User: How can a nanobody grip a mostly helical surface where small and oily side chains lie among charged ones? The target is an AMP-binding protein from Mediterranea massiliensis, possibly a single domain.

Target: MKKKNDADMLAVIARASNCHAMRPALVLDDRTYTYQELFGLAGSICETLRNLKEDIIGITAENCIETYASILAVLFSGKTYVMLHPDYPAERNCRIARQSGIGLLLYRHCPKFCVNGNRIQL

Starting nanobody: QVQLVESGGGSVQAGGSLRLSCAASGSDFINFYMGWYRQAPGKQRELVAAISLSGRTNYADFVKGRFTISRDNAKNTVYLQMNSLKPEDTAVYYCKALVITIDETLGIKDYWGQGTQVTVSS

Modelled complex:
């Protein structure tokens, strides 16, 4: 993904959060989350990430608010994210992680694949 | 640009109470976290309490239920109610905000207030 396109998308989403904090931002499995909920979680993850050296961050693609909040947090932190998908064979995820240079993995549920580096359960 | 203005500091006898306020002002920002830090002479600045956009709180161990942090998101203001004050609470109290600016360059930034003196006499 190009950094310029990500910045434009982030600005749109950030303005929506600023203007519509209590409005729906995400619907996941019939659960509705507001912009305030999404950005509150993203802010917590940002605080964690800003204290860390890792620039390339893996995110396990789970259908939960933590995944979307992690994407926002990584981008707002000026870092790069790489998605890893639990439904892929573990060897494929491990290869993607190795080739991408992931130094840190963010996840909600413990993945069945390994990455080199640190892991943070959300 | 974001500015933080603290108020509510002063002198009080041990066992007394003070309420600190910190208002964040500016345009085009999202305030992820606000918190209070303190610094006594010759010591490092330390966290006292923090509160997220969603209302989640974090307190330093030395607070032991004596202080309460709250926020008013509509006013971008955080409050610290300090009860049962002790002479060792004497310090300059600083407000901190972790924000994302929505202007030309999206980014996460720390903003600090100028500090407000709290003095607790025996």
């Amino acid at each position: 993904m190009k950094k310029k396109n990500d910045a434009d998308m982030l600005a749109v989403i950030a303005r929506a959060s600023n203007c519509h904090a209590m409005r729906p931002a995400l619907v996941l499995d019939d659960r509705t989350y507001t912009y305030q909920e999404l950005f509150g979680l993203a802010g917590s993850i940002c605080e964690t990430l800003r204290n860390l050296k890792e620039d390339i961050i893996g995110i396990t693609a789970e259908n939960c608010i933590e995944t979307y909040a992690s994407i926002l947090a990584v981008l707002f932190s000026g870092k790069t994210y790489v998605m890893l998908h639990p439904d892929y064979p573990a060897e494929r995820n491990c290869r993607i992680a190795r080739q991408s240079g992931i130094g840190l993995l963010l996840y909600r549920h413990c993945p069945k694949f390994c990455v080199n580096g640190n892991r943070i359960q959300l | 640009q974001v500015q933080l203005v603290e108020s509510g500091g002063g002198s009080v006898q041990a066992g007394g109470s003070l309420r600190l306020s910190c208002a964040a002002s500016g345009s085009d920002f999202i305030n992820f976290y606000m918190g209070w830090y303190r610094q006594a002479p010759g010591k490092q600045r330390e966290l006292v309490a923090a509160i997220s956009l969603s209302g989640r709180t974090n307190y330093a161990d030395f607070v032991k239920g004596r202080f309460t942090i709250s926020r008013d998101n509509a006013k971008n203001t955080v409050y610290l109610q300090m009860n049962s004050l002790k002479p060792e609470d004497t310090a300059v109290y600083y407000c901190k905000a972790l924000v994302i600016t929505i202007d030309e360059t999206l980014g996460i930034k720390d903003y600090w207030g100028q500090g407000t003196q709290v003095t607790v006499s025996s």

Model: It must match shape and charge together. All structures and outcomes here are computed, with no binding measured. Numbering runs sequentially along each chain, not by an antibody scheme. Each variant alters the incumbent, the best nanobody so far; the starting one has no reliable pose, so its contacts are unknown.

User: Tighter or looser binding after glycine 107 to histidine, in CDR3?

Model: Looser, by prediction, with no dependable pose to explain why.

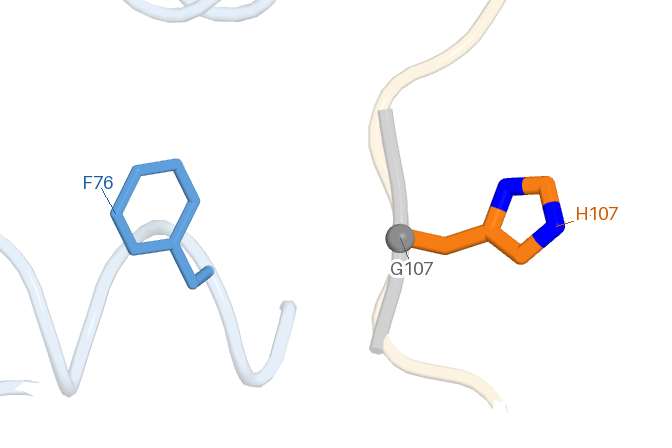
Glycine 107 to histidine is shown with target Phe76, the old residue gray, the new orange and the target blue. In every panel, a dashed line is a polar contact in that particular model; the description keeps to bonds found in a majority of the models.

User: True or false: with isoleucine 100 to valine and isoleucine 108 to glycine, in CDR3, binding weakens.

Model: True, predicted binding weakens. The pose remains uncertain, and neither substitution can be singled out.

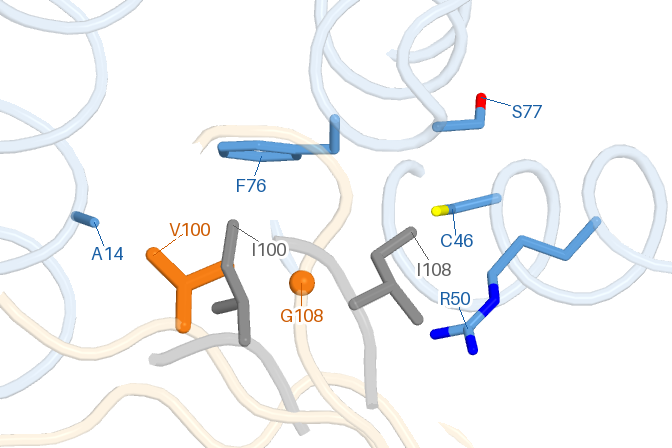
Isoleucine 100 to valine and isoleucine 108 to glycine appear with target Cys46 and Phe76.

User: If built, would tyrosine 33 to asparagine, in CDR1, beat the incumbent?

Model: Probably not; they are predicted about even, still without a trustworthy pose.

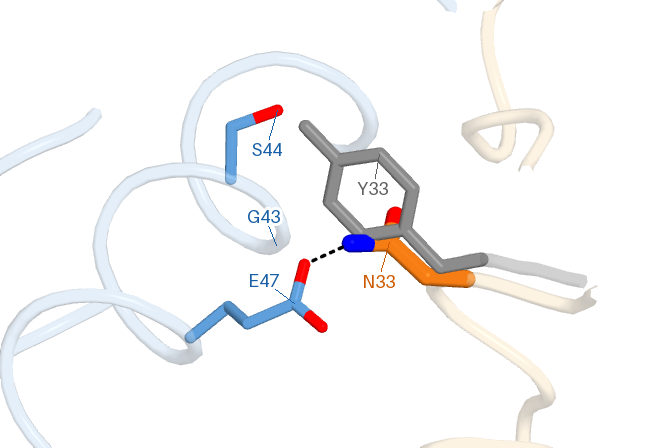
Tyrosine 33 to asparagine appears with target Gly43, Ser44 and Glu47.

User: Tighter or looser after leucine 53 to phenylalanine in CDR2 and threonine 105 to glutamate in CDR3?

Model: Looser, as modelled, with no reliable contacts to suggest a cause.

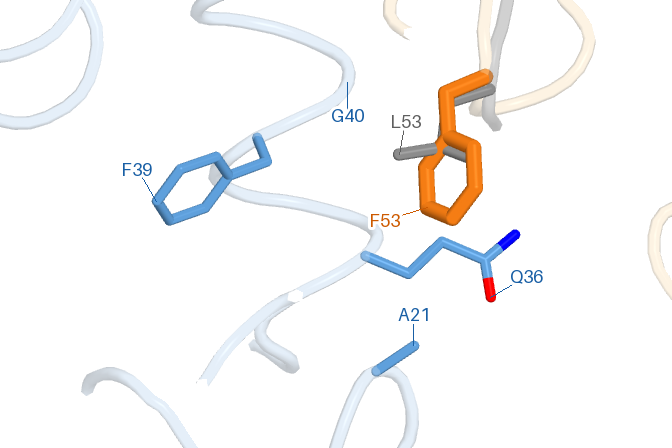
Leucine 53 to phenylalanine appears with target Gln36, Phe39 and Gly40.

User: True or false: lysine 96 to glutamate, at CDR3's base, weakens binding.

Model: True, in the prediction. Without a settled pose, the charge reversal's effect goes unexplained.

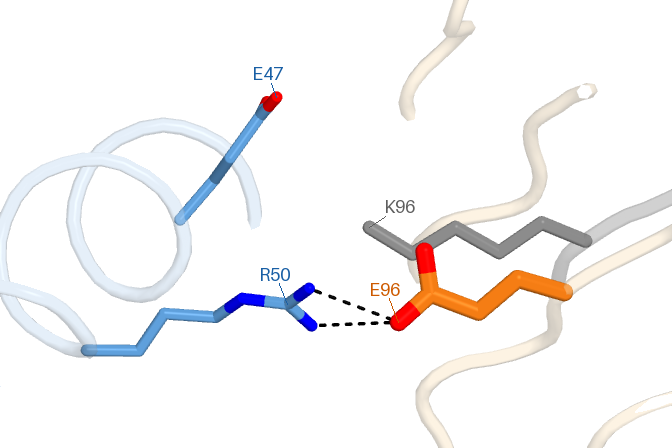
Lysine 96 to glutamate appears with target Glu47 and Arg50.

User: Would serine 54 to aspartate with arginine 56 to tyrosine, in CDR2, beat the incumbent?

Model: Probably not; predicted binding falls short and placement stays unresolved. The starting nanobody remains the incumbent.

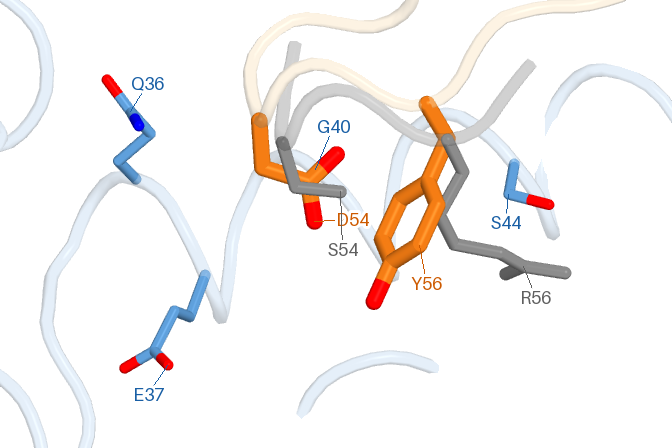
Serine 54 to aspartate and arginine 56 to tyrosine appear with target Gln36 and Glu37.

User: Tighter or looser after glycine 107 to serine, in CDR3?

Model: Tighter, by prediction, making this the incumbent. A credible pose emerges, with Ser107 just grazing target Phe76. Serine may restrain the loop more than glycine does, without histidine's bulk.

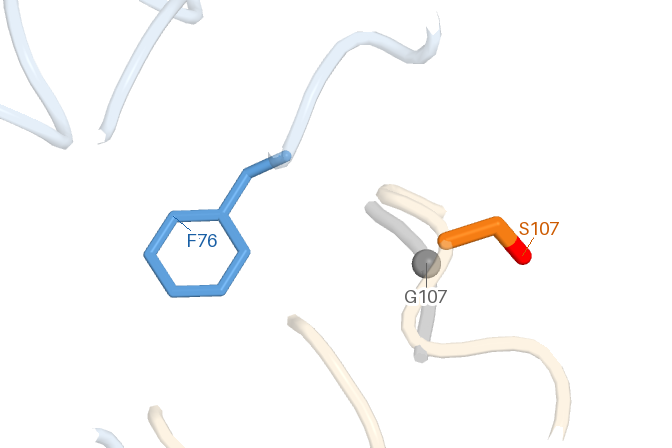
Glycine 107 to serine appears with target Phe76.

User: CDR3's Ile100 rests against target Phe76, and its Ile108 against target Cys46. True or false: isoleucine 100 to leucine with isoleucine 108 to valine weakens binding.

Model: False; predicted binding improves, and both carry forward. Leu100 keeps target Phe76, while Val108 touches target Cys46 and Phe76, adding a backbone-to-backbone hydrogen bond with the latter. Binder Ile30 gains target Asn18, and binder Phe32 and Leu98 gain Cys46, though contacts with target Gln36 disappear. Together, the substitutions may seat the loops more snugly.

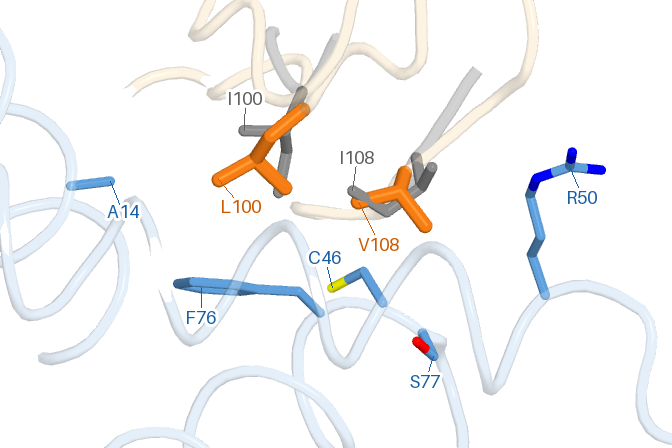
Isoleucine 100 to leucine and isoleucine 108 to valine appear with target Cys46 and Phe76.

User: CDR3's Asp110 forms a salt bridge with target Arg50 but lies near the target's like-charged Glu47. Would aspartate 110 to tyrosine beat the incumbent?

Model: Probably not; they are predicted about even, so aspartate stays. Tyrosine hydrogen-bonds to Glu47 and leans on Arg50. Relief from repulsion may be offset by losing the salt bridge and binder Val108's backbone bond to target Phe76.

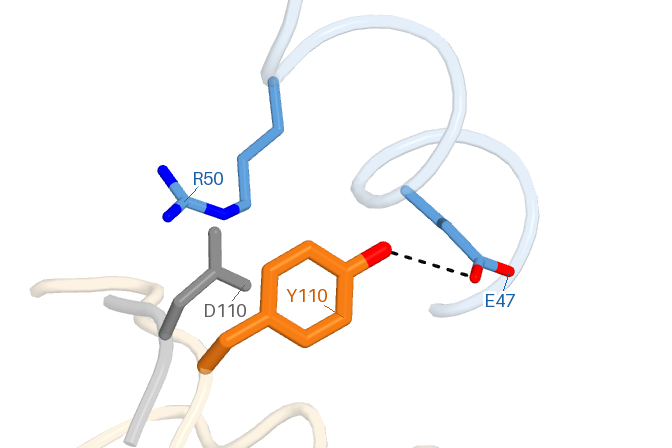
Aspartate 110 to tyrosine appears with target Glu47 and Arg50.

User: CDR1's Tyr33 lies against target Glu47. Tighter or looser after tyrosine 33 to arginine?

Model: Tighter, as computed, and it is kept. Arginine retains that contact and adds a salt bridge, which neither tyrosine nor asparagine can offer. That plausibly outweighs losses elsewhere, including binder Val108's backbone bond to target Phe76.

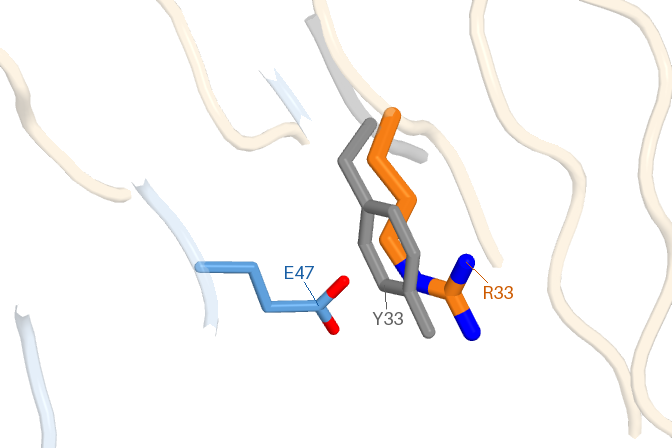
Tyrosine 33 to arginine appears with target Glu47.

User: CDR3's Leu98 also touches target Glu47. True or false: leucine 98 to tryptophan weakens binding.

Model: True; predicted binding is far weaker, and the pose becomes unreliable. The large ring probably cannot fit.

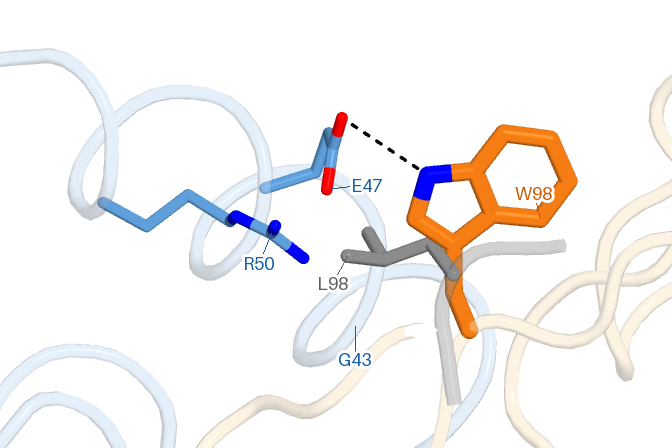
Leucine 98 to tryptophan appears with target Gly43, Glu47 and Arg50.

User: CDR3's Leu100 sits against target Phe76. Would leucine 100 to methionine beat the incumbent?

Model: Probably not; it is predicted to fall far short. Methionine still touches Phe76, and binder Leu106 gains target Ala7, but binder Phe32 loses target Cys46. These shifts hardly explain so large a drop; a branched side chain may fit better.

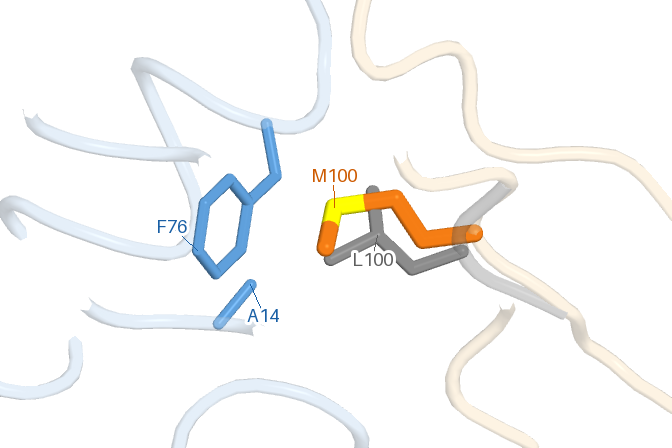
Leucine 100 to methionine appears with target Ala14 and Phe76.

User: In CDR1, Asp28 forms a salt bridge with target Arg15, and Phe29 a backbone hydrogen bond with target Asn18. CDR3's Ile102 covers target Ala11, Ala14 and Arg15. Tighter or looser after aspartate 28 to asparagine, phenylalanine 29 to tryptophan and isoleucine 102 to threonine?

Model: Far looser, by prediction. Trp29 keeps the backbone bond, but Asn28 merely brushes target Arg15, and Thr102 reaches only target Ala11. Lost charge pairing and lost packing could both contribute.

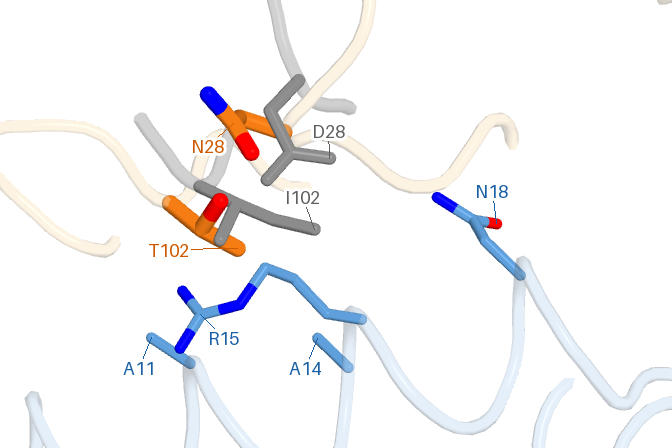
Aspartate 28 to asparagine and isoleucine 102 to threonine appear with target Ala11, Ala14 and Arg15.

User: True or false: isoleucine 102 to leucine alone, over those same three target residues, weakens binding.

Model: False; modelled binding is about equal, so isoleucine stays. Leucine touches target Ala14 and makes a backbone hydrogen bond with target Arg15, perhaps compensating for reduced packing.

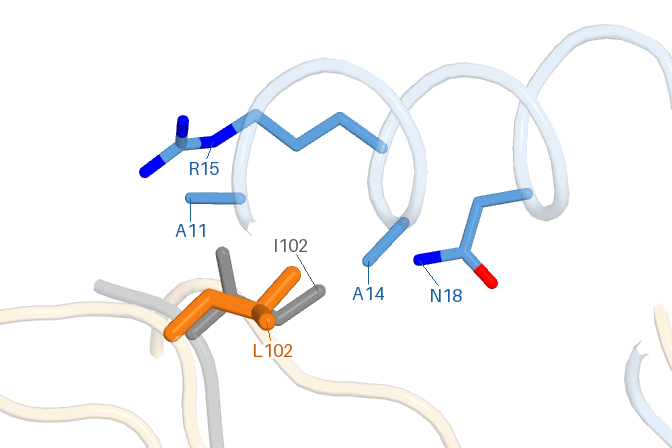
Isoleucine 102 to leucine appears with target Ala11, Ala14 and Arg15.

User: CDR1's Asn31 and CDR2's Thr57 make no lasting target contact, while CDR3's Leu106 meets target Leu10 and Phe76. Would asparagine 31 to threonine, threonine 57 to alanine and leucine 106 to threonine together beat the incumbent?

Model: Most likely, yes; predicted binding improves, and all three carry forward. Thr106 keeps both contacts and adds target Ala11, while the other two remain unengaged. Binder Ile30 regains target Asn18, binder Leu98 regains target Cys46, and binder Val108 recovers its backbone bond to target Phe76, although hydrogen bonds to target Gln36 and Arg50 disappear. The loops may settle better, but no single substitution can take the credit.

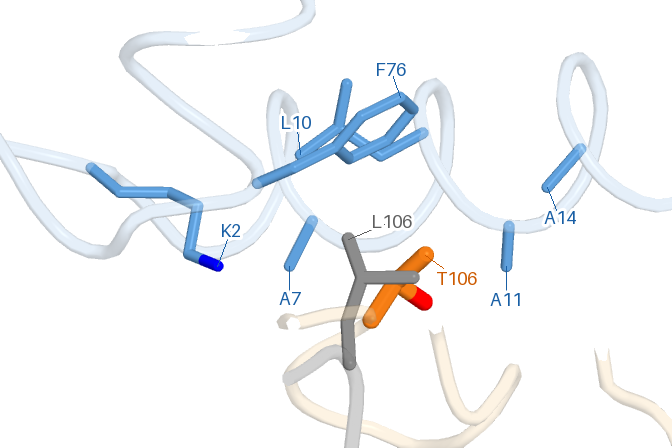
Leucine 106 to threonine appears with target Leu10, Ala11 and Phe76.

User: CDR1's Ile30 nestles among target Ala14, Asn18 and Phe39. Tighter or looser after isoleucine 30 to phenylalanine?

Model: Far looser, as modelled. The ring trades target Ala14 for Ser17, binder Phe32 and Leu98 lose target Cys46, and binder Thr106 loses target Ala11. The extra bulk may lever the loops away.

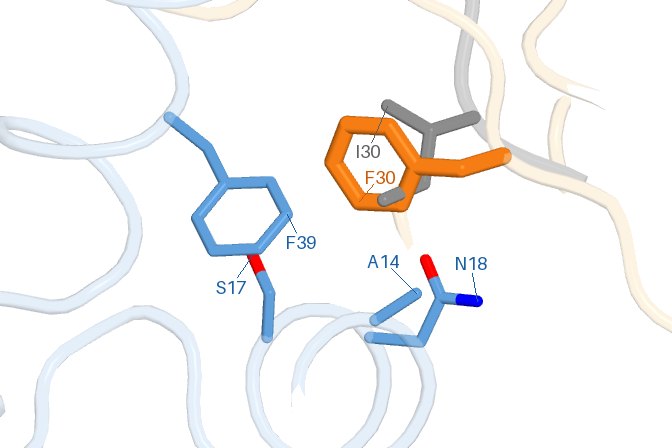
Isoleucine 30 to phenylalanine appears with target Ala14, Ser17, Asn18 and Phe39.

User: Which design is best overall?

Model: The one carrying Thr31, Arg33, Ala57, Leu100, Thr106, Ser107 and Val108. It has a confidently modelled interface and is predicted to bind far better than the start.

Its sequence: QVQLVESGGGSVQAGGSLRLSCAASGSDFITFRMGWYRQAPGKQRELVAAISLSGRANYADFVKGRFTISRDNAKNTVYLQMNSLKPEDTAVYYCKALVLTIDETTSVKDYWGQGTQVTVSS

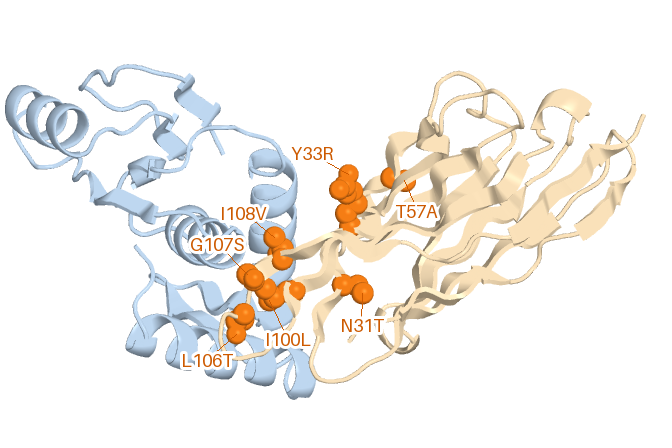
The whole final complex shows the target pale blue, the binder pale orange and side chains differing from the start as orange spheres.

User: What does this target want from a binder?

Model: The predictions favor closely fitted hydrophobic packing. Binder Phe32, Leu98, Leu100 and Val108 cover the patch around target Cys46 and Phe76, with Val108 also bonding to Phe76's backbone. Binder Ile30 and Ile102 (or leucine at 102) cover the helix around target Ala14. Small serine suits binder position 107, and threonine fits at 106.

They also favor complementary charges: binder Asp28 with target Arg15, binder Asp110 with target Arg50 (though tyrosine does about as well), and binder Arg33 against target Glu47, although that salt bridge is absent from the final model.

They disfavor large rings at binder positions 30 and 98, methionine at 100, histidine at 107, and the combination of Asn28, Trp29 and Thr102.